User: The target is molybdenum cofactor biosynthesis protein MoaD from Leptolinea: MVNINLHAVFSVETGVKKFRLDIPEGTPAGKAILQIVALYPALRKYWITEDNGLSEHVFVVLNGKDIYTYPEGLQTLLTAEDTLDFFSPLAGG

The starting design is an 89-residue minibinder: PSPMARAVVKEFKEIYPQYKNVDNDLLYEIVDLLIKYFFEYYAELGDFDDAVDNALGNVLNIYKGSKELLVIATKLAIILTEKLKKLLA

Co-folded model of the target and the binder:
């Protein structure tokens, strides 16, 4: 289980702030993100670009550190009780 | 600037060397606003995550004329959040 925290607009759009994601040990963070979008399709327009990449308008934080500070980026493998926070740099509107 | 703002800005520039030339006084101002709003919301709401989200929302609204400053403020808030967690633990 991995802990998921949706911040600001992402919690408003889904109606959920926190939940646990049931995924295998060693799942890459990028695959976990796709599973979250499958559970909450409203997130797709915020997180997924037209070419199926990760939007620059969502900040993925693994255990308190921006995912891109890890050498593997979105390929970083998740373990049990990891926490993913999703922050928005959007001011609203 | 507060000692926390100095620590956050130092780590920010270590993590994001592309911002090495951004004025420290601007970064200190952003972090000190985040701290101010965090403790005001934390006193009002009693919830750490809600205080973080509301504090960041206020600061993003102040700087909404600049996409770069919105990105910078969010990155500063992420670093500050981890330091506040340790402080309040």
């Amino acid at each position: 289980m991995v802990n998921i925290n949706l911040h600001a607009v992402f919690s408003v759009e889904t109606g959920v702030k926190k939940f646990r994601l049931d995924i295998p040990e060693g799942t890459p963070a990028g695959k976990a993100i796709l599973q979250i979008v499958a559970l909450y399709p409203a997130l797709r327009k915020y997180w997924i670009t037209e070419d199926n990449g990760l939007s620059e308008h969502v900040f993925v934080v693994l255990n308190g550190k921006d995912i891109y500070t890890y050498p593997e980026g979105l390929q970083t493998l998740l373990t049990a009780e990891d926490t993913l926070d999703f922050f928005s740099p959007l001011a609203g509107g | 600037p507060s000692p926390m703002a100095r620590a956050v800005v130092k780590e920010f520039k270590e993590i994001y060397p592309q911002y090495k030339n951004v004025d420290n006084d601007l970064l200190y101002e952003i972090v000190d606003l985040l701290i101010k709003y965090f403790f005001e919301y934390y006193a009002e709401l009693g919830d750490f995550d809600d205080a973080v989200d509301n504090a960041l929302g206020n600061v993003l609204n102040i700087y909404k004329g600049s996409k770069e400053l919105l990105v910078i403020a969010t990155k500063l808030a992420i670093i500050l959040t981890e330091k506040l967690k340790k402080l309040l633990a």

Where do they meet?

Model: Binder helix 4 lies across the target's F59, V61 and F87, while binder L60 and L70 meet the target loop at P89 and A91. On helix 3, D49 and D50 form salt bridges with the target's K18 and K17, and D53 hydrogen-bonds to its H7. From a binder loop, Y16 hydrogen-bonds to the target's D66. All structures and binding effects here are computed, and would need experiments to confirm them.

User: Each mutation goes into the working design, the best binder so far. Where does the N58D mutant land relative to it?

Model: On par, by prediction. Neither asparagine nor aspartate at this helix 3 position makes a lasting contact with the target, so the new charge probably matters little. Binder L70 slips off the target's A91 at no evident cost. The starting design stays.

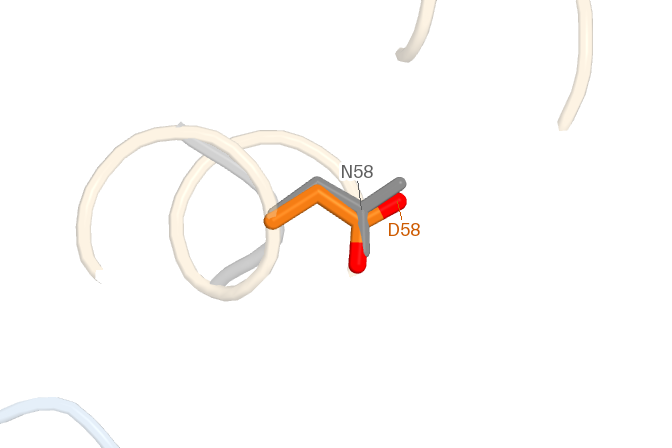
N58D, with no target residue near enough to draw; close-ups show the old side chain in gray, the new one in orange and target residues in blue. Here and below, any dashes link polar atoms that lie close in one sampled model; the text follows the consensus of the predictions, so the two can differ.

User: Does L60R+I78N reduce binding?

Model: Yes, the predicted drop is large, and the mutant has no reliable placement on the target. L60 normally rests against the target's P89 and A91, and I78 against its F59, V61 and F87. Charged and polar groups probably suit these greasy surfaces poorly, though the two effects can't be separated. Neither mutation is kept.

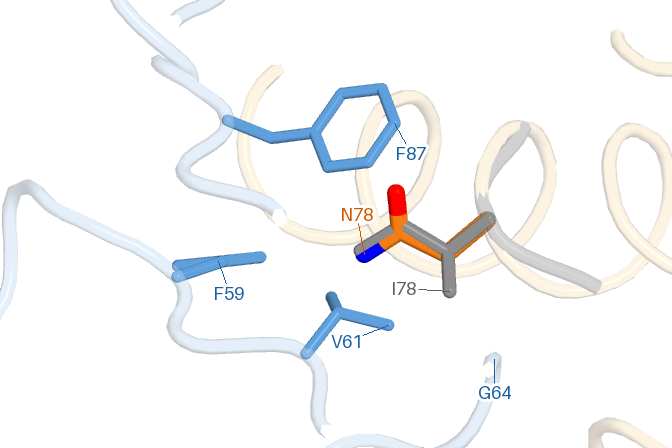
I78N, with the mutant laid onto the earlier design's pose, beside target F59, V61, G64 and F87.

User: Say whether E82G raises binding.

Model: It doesn't; it lowers predicted binding. On helix 4, E82 leans against the target's G64. Glycine loses that contact, and binder L70 also leaves the target's A91. Glycine may loosen the helix too. E82 stays.

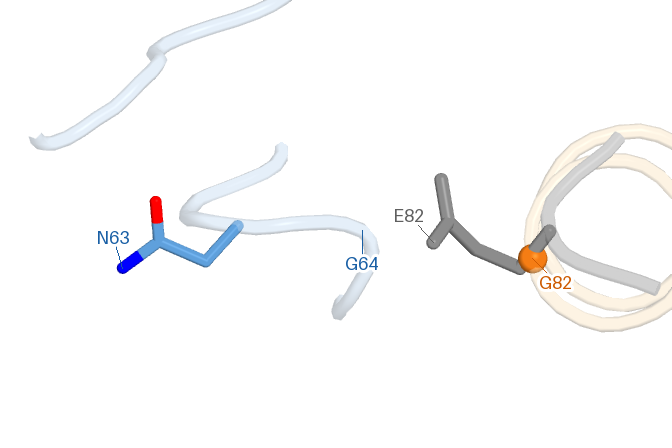
E82G near target N63 and G64.

User: Where does T74L land?

Model: Far below the working design in the predictions. T74, on helix 4, nestles against the target's F59 and P89, whereas the leucine mutant finds no dependable binding position. The space may be too tight for a larger side chain, even a hydrophobic one. Threonine is retained.

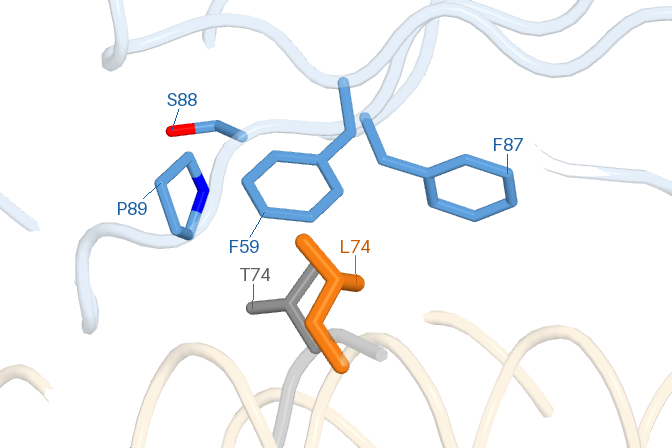
T74L among target F59, F87, S88 and P89.

User: Does Y16H reduce binding?

Model: Yes, it is predicted to. The tyrosine's hydrogen bond to the target's D66 disappears, and histidine makes no stable contact in its place. Histidine can donate hydrogen bonds, but it is probably too short to reach from this loop. Y16 remains.

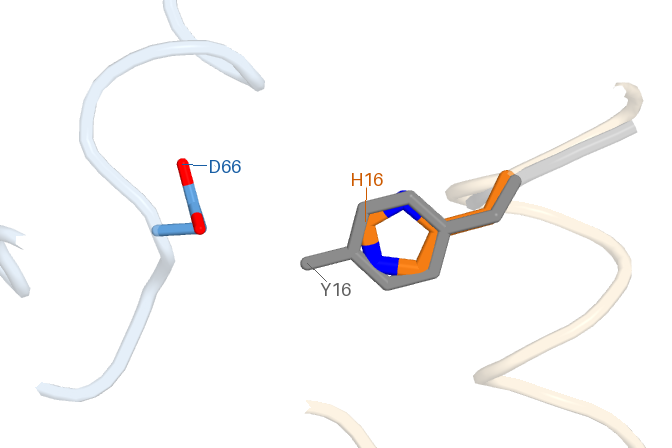
Y16H beside target D66.

User: Does I78M raise binding?

Model: It doesn't; computed binding falls. Methionine still meets the target's F59, V61 and F87 and extends to D66, against which binder Y16 now also rests. The contacts therefore don't explain the decline, though compact, branched isoleucine may fit better than a flexible chain. I78 stays.

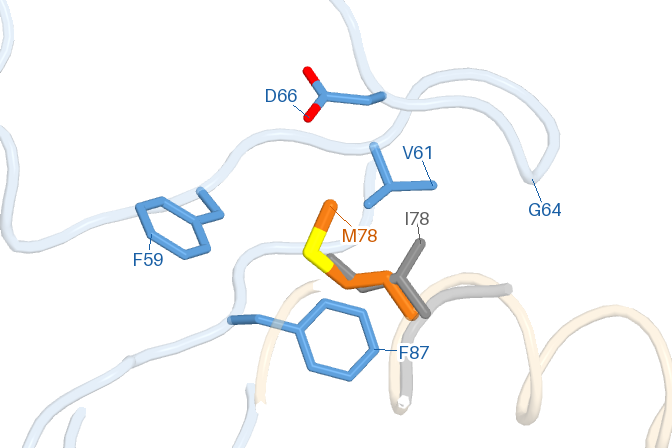
I78M with target F59, V61, G64, D66 and F87.

User: Where does I15L+K83Y land relative to the working design?

Model: Above it, by prediction. On helix 1, I15 only grazes the target's T69, while leucine settles against it. Position 83, on helix 4, has no persistent target contact as either residue. Binder K75 also gains a salt bridge to the target's D66. Leucine's shape plausibly fits better, but neither mutation is tested alone. Both enter the working design.

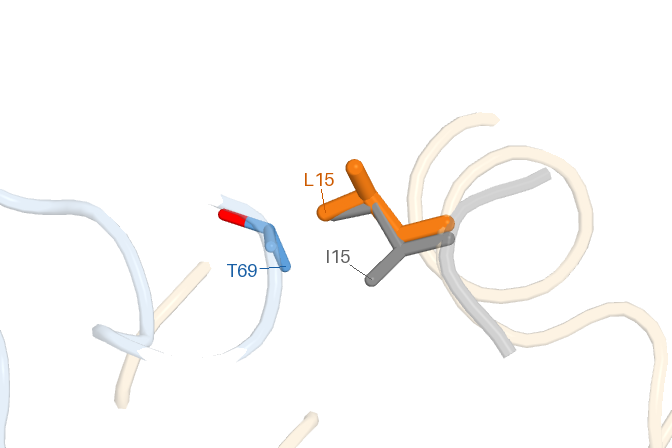
I15L next to target T69.

User: Does L60N reduce binding?

Model: Yes, modelled binding weakens. Leucine sits against the target's P89 and A91, while asparagine merely brushes S88 and P89. A polar amide is probably a poor partner for the proline ring and alanine methyl group. The working design keeps L60.

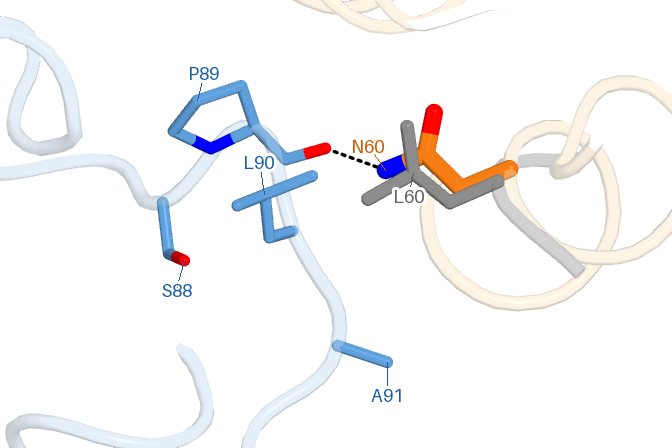
L60N along target S88, P89, L90 and A91.

User: Say whether L70A+K75R raises binding.

Model: It doesn't; predicted binding is flat. L70, on helix 4, by now only skims the target's P89 and A91, and alanine still skims P89. Arginine keeps lysine's contact with the target's F59 but loses the salt bridge to D66, and binder Y16 loses its hydrogen bond there. The contacts don't explain why these losses cost so little, and the mutations could offset each other. Neither is adopted.

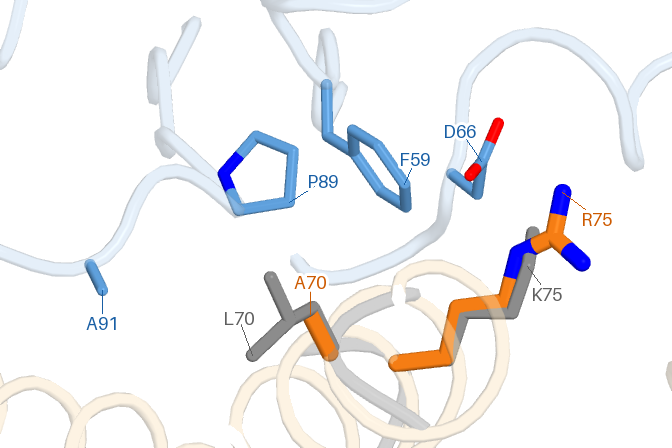
L70A+K75R with target F59, D66, P89 and A91.

User: Where does V71F land?

Model: Above the working design, according to the predictions. Valine at this helix 4 position reaches only the target's F59, while phenylalanine spreads across E56, H57, F59 and P89. The broad ring probably covers surface that valine leaves open. Binder Y16 also draws against the target's D66, although K75 gives up its salt bridge there. V71F is carried forward.

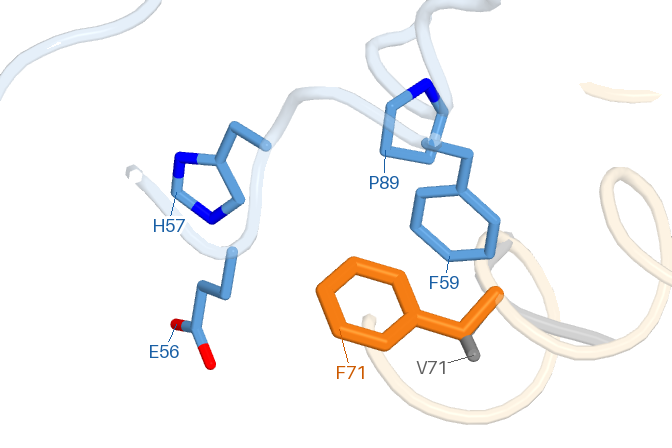
V71F with target E56, H57, F59 and P89.

User: Does L70F reduce binding?

Model: Yes, sharply, in the computed result. Like leucine, the ring makes only glancing contact with the target's P89 and A91. Binder L60 gains contact with the target's L90, while Y16 no longer nestles against D66. These small shifts don't account for so large a drop, though the extra bulk may disturb the binder's own packing. L70 stays.

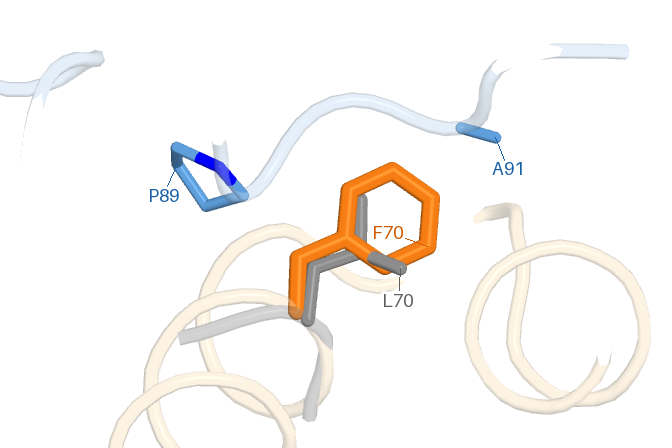
L70F near target P89 and A91.

User: Does L60V raise binding?

Model: It doesn't; it lowers predicted binding greatly. Valine holds on to the target's A91 but loses P89, and binder Y16 eases away from the target's D66. Taken with the asparagine mutant, this suggests that position 60 needs leucine's reach as well as its nonpolar character. Leucine is kept.

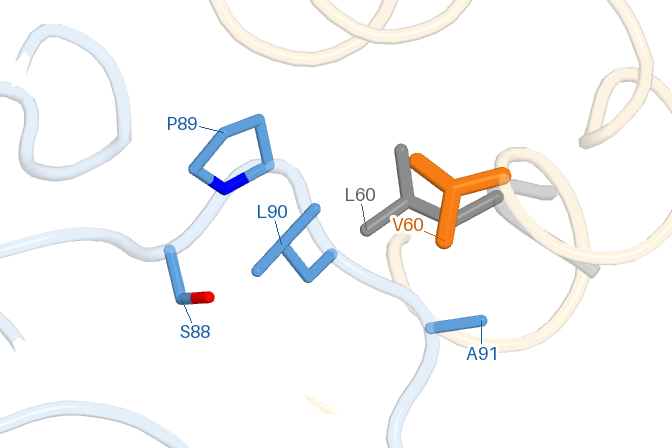
L60V beside target S88, P89, L90 and A91.

User: Where does the L56F mutant land?

Model: Far below the working design, by prediction. Binder L56, on helix 3, lightly touches the target's F87 and S88, and phenylalanine presses more fully against both. Elsewhere, binder E11 loses a salt bridge to the target's K65, and Y16 loses its close fit against D66. The ring may wedge the partners out of alignment. It is not kept.

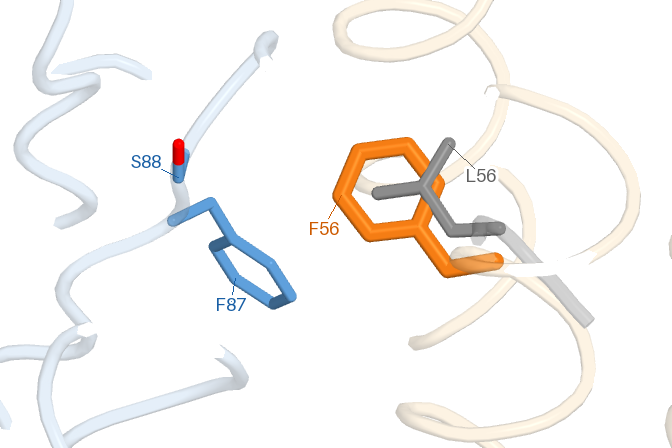
L56F next to target F87 and S88.

User: Does Y16P+L70I reduce binding?

Model: Yes, predicted binding declines. Y16 hydrogen-bonds to the target's D66 and lies against D66 and T69. Proline does neither, and neighboring binder L15 also loses T69. Isoleucine at 70 just grazes the target's P89, and binder K75 regains its bridge to D66. Losing tyrosine is a plausible cause, given Y16H, but L70I may contribute. Both are set aside.

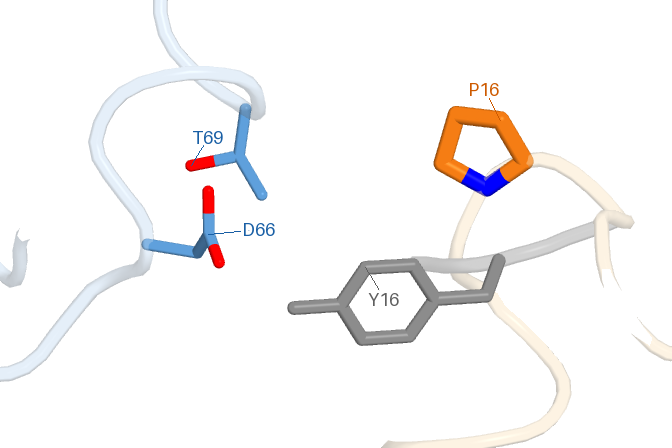
Y16P with target D66 and T69.

User: Say whether D53N+L70E raises binding.

Model: It doesn't; predicted binding falls steeply, and no trustworthy arrangement of the complex emerges. In the working design, D53 rests against the target's H7 and hydrogen-bonds to both H7 and the A8 backbone. Asparagine swaps an accepting oxygen for a donor group, which may upset those bonds, while L70E puts a charge near the target's nonpolar P89 and A91. Either could be responsible, and neither is kept.

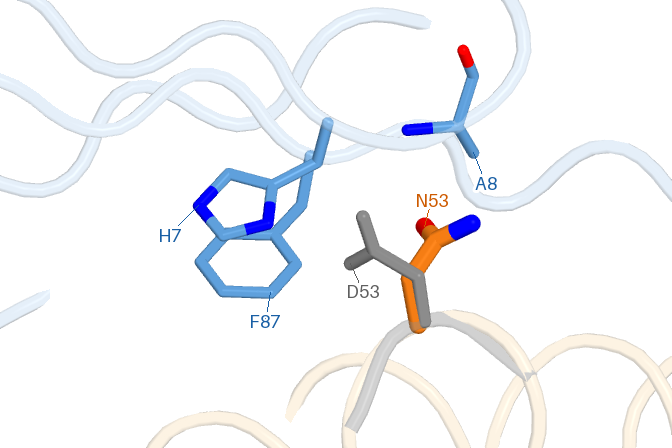
D53N, with the mutant laid onto the earlier design's pose, near target H7, A8 and F87.

User: Where does E82Q land?

Model: On par with the working design in the predictions. Glutamine meets the target's G64 as glutamate does. Binder D49 gains contact with the target's H7, and E11 loses its bridge to K65. Set beside E82G, this suggests that having a substantial side chain matters more here than charge. E82 stays.

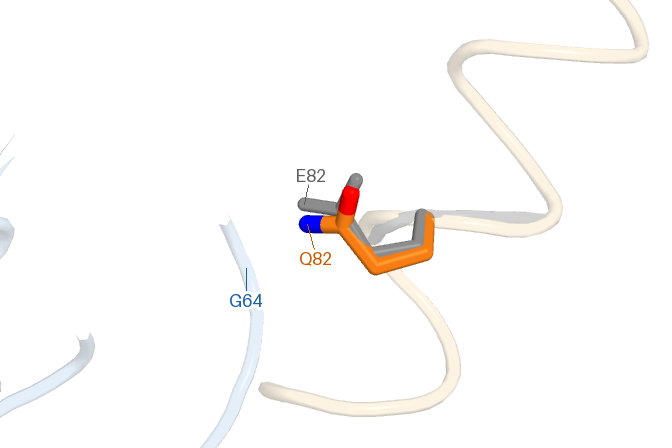
E82Q beside target G64.

User: Does F71K reduce binding?

Model: Yes, by a large predicted margin. Lysine forms a salt bridge with the target's E56 and still meets F59, but gives up the ring's snug fit against E56, H57 and P89. An exposed ion pair probably can't repay that loss of buried surface. F71 remains.

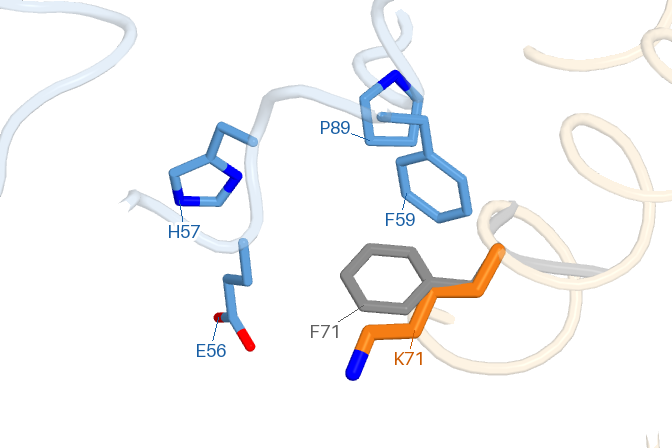
F71K with target E56, H57, F59 and P89.

User: Does T81R raise binding?

Model: It does, by prediction. Threonine at this helix 4 position has no lasting target contact. Arginine reaches the target's D85 to form a salt bridge and lies against F87, so both its charge and its length appear useful. Binder D49 now meets the target's H7 but also sits near the like-charged D85, and E11 loses its bridge to K65. T81R joins the working design.

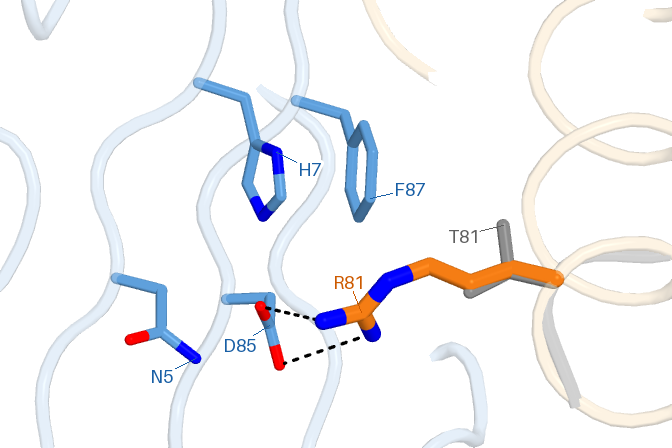
T81R with target N5, H7, D85 and F87.

User: Where does F71N land?

Model: Below the working design, as computed. Asparagine keeps only the contact with the target's F59, losing E56, H57 and P89. As with valine and lysine, it probably covers too little of this patch. Phenylalanine stays.

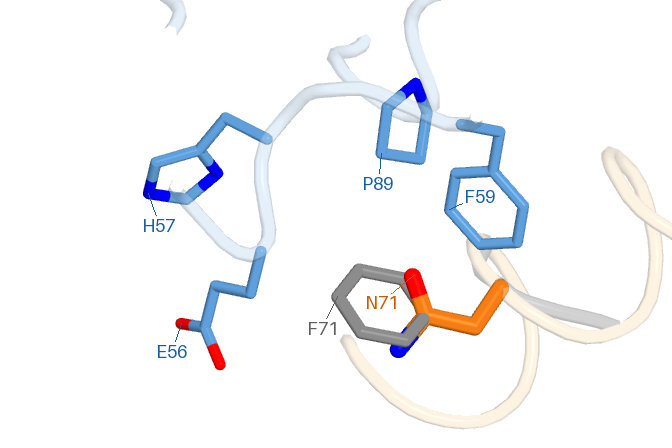
F71N among target E56, H57, F59 and P89.

User: Which design is best overall?

Model: The one carrying I15L+V71F+T81R+K83Y. It is predicted to bind far better than the start, and its modelled interface is a confident one.

Its sequence is: PSPMARAVVKEFKELYPQYKNVDNDLLYEIVDLLIKYFFEYYAELGDFDDAVDNALGNVLNIYKGSKELLFIATKLAIILREYLKKLLA

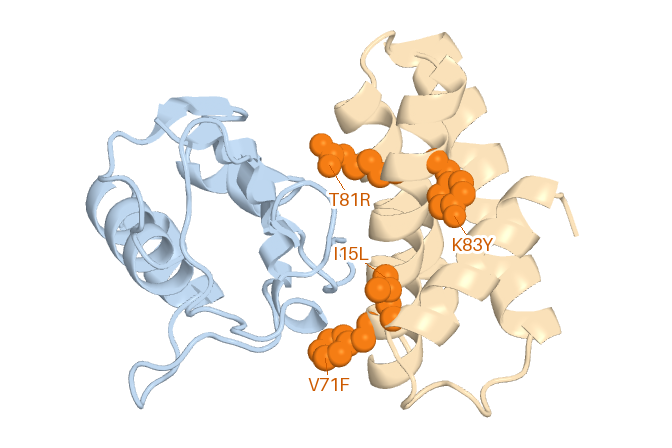
The whole final complex, with the target in pale blue, the binder in pale orange and side chains that differ from the start as orange spheres.

User: What does this target want from a binder?

Model: The predictions favor a closely fitted, largely nonpolar face over the target's F59, V61, F87 and P89. On the binder, that means an aromatic ring at 71, a small residue such as threonine at 74, isoleucine at 78 and leucine at 60.

Around that core, they favor arginine at binder position 81 for the target's D85, tyrosine at 16 for its D66, and glutamate or glutamine at 82 for its G64. Leucine at 15 fits the target's T69, though its benefit is seen only together with K83Y. The modelled interface also holds binder D53 at the target's H7 and A8, with salt bridges from binder D49, D50 and K67 to target K18, K17 and E56, none of them tested alone.

The predictions disfavor extra bulk at binder positions 56, 70 and 74, shorter or polar replacements at 60 and 71, methionine at 78 and glycine at 82. They favor adding a salt bridge where it costs no packing, as at 81, over trading an aromatic ring for one, as at 71.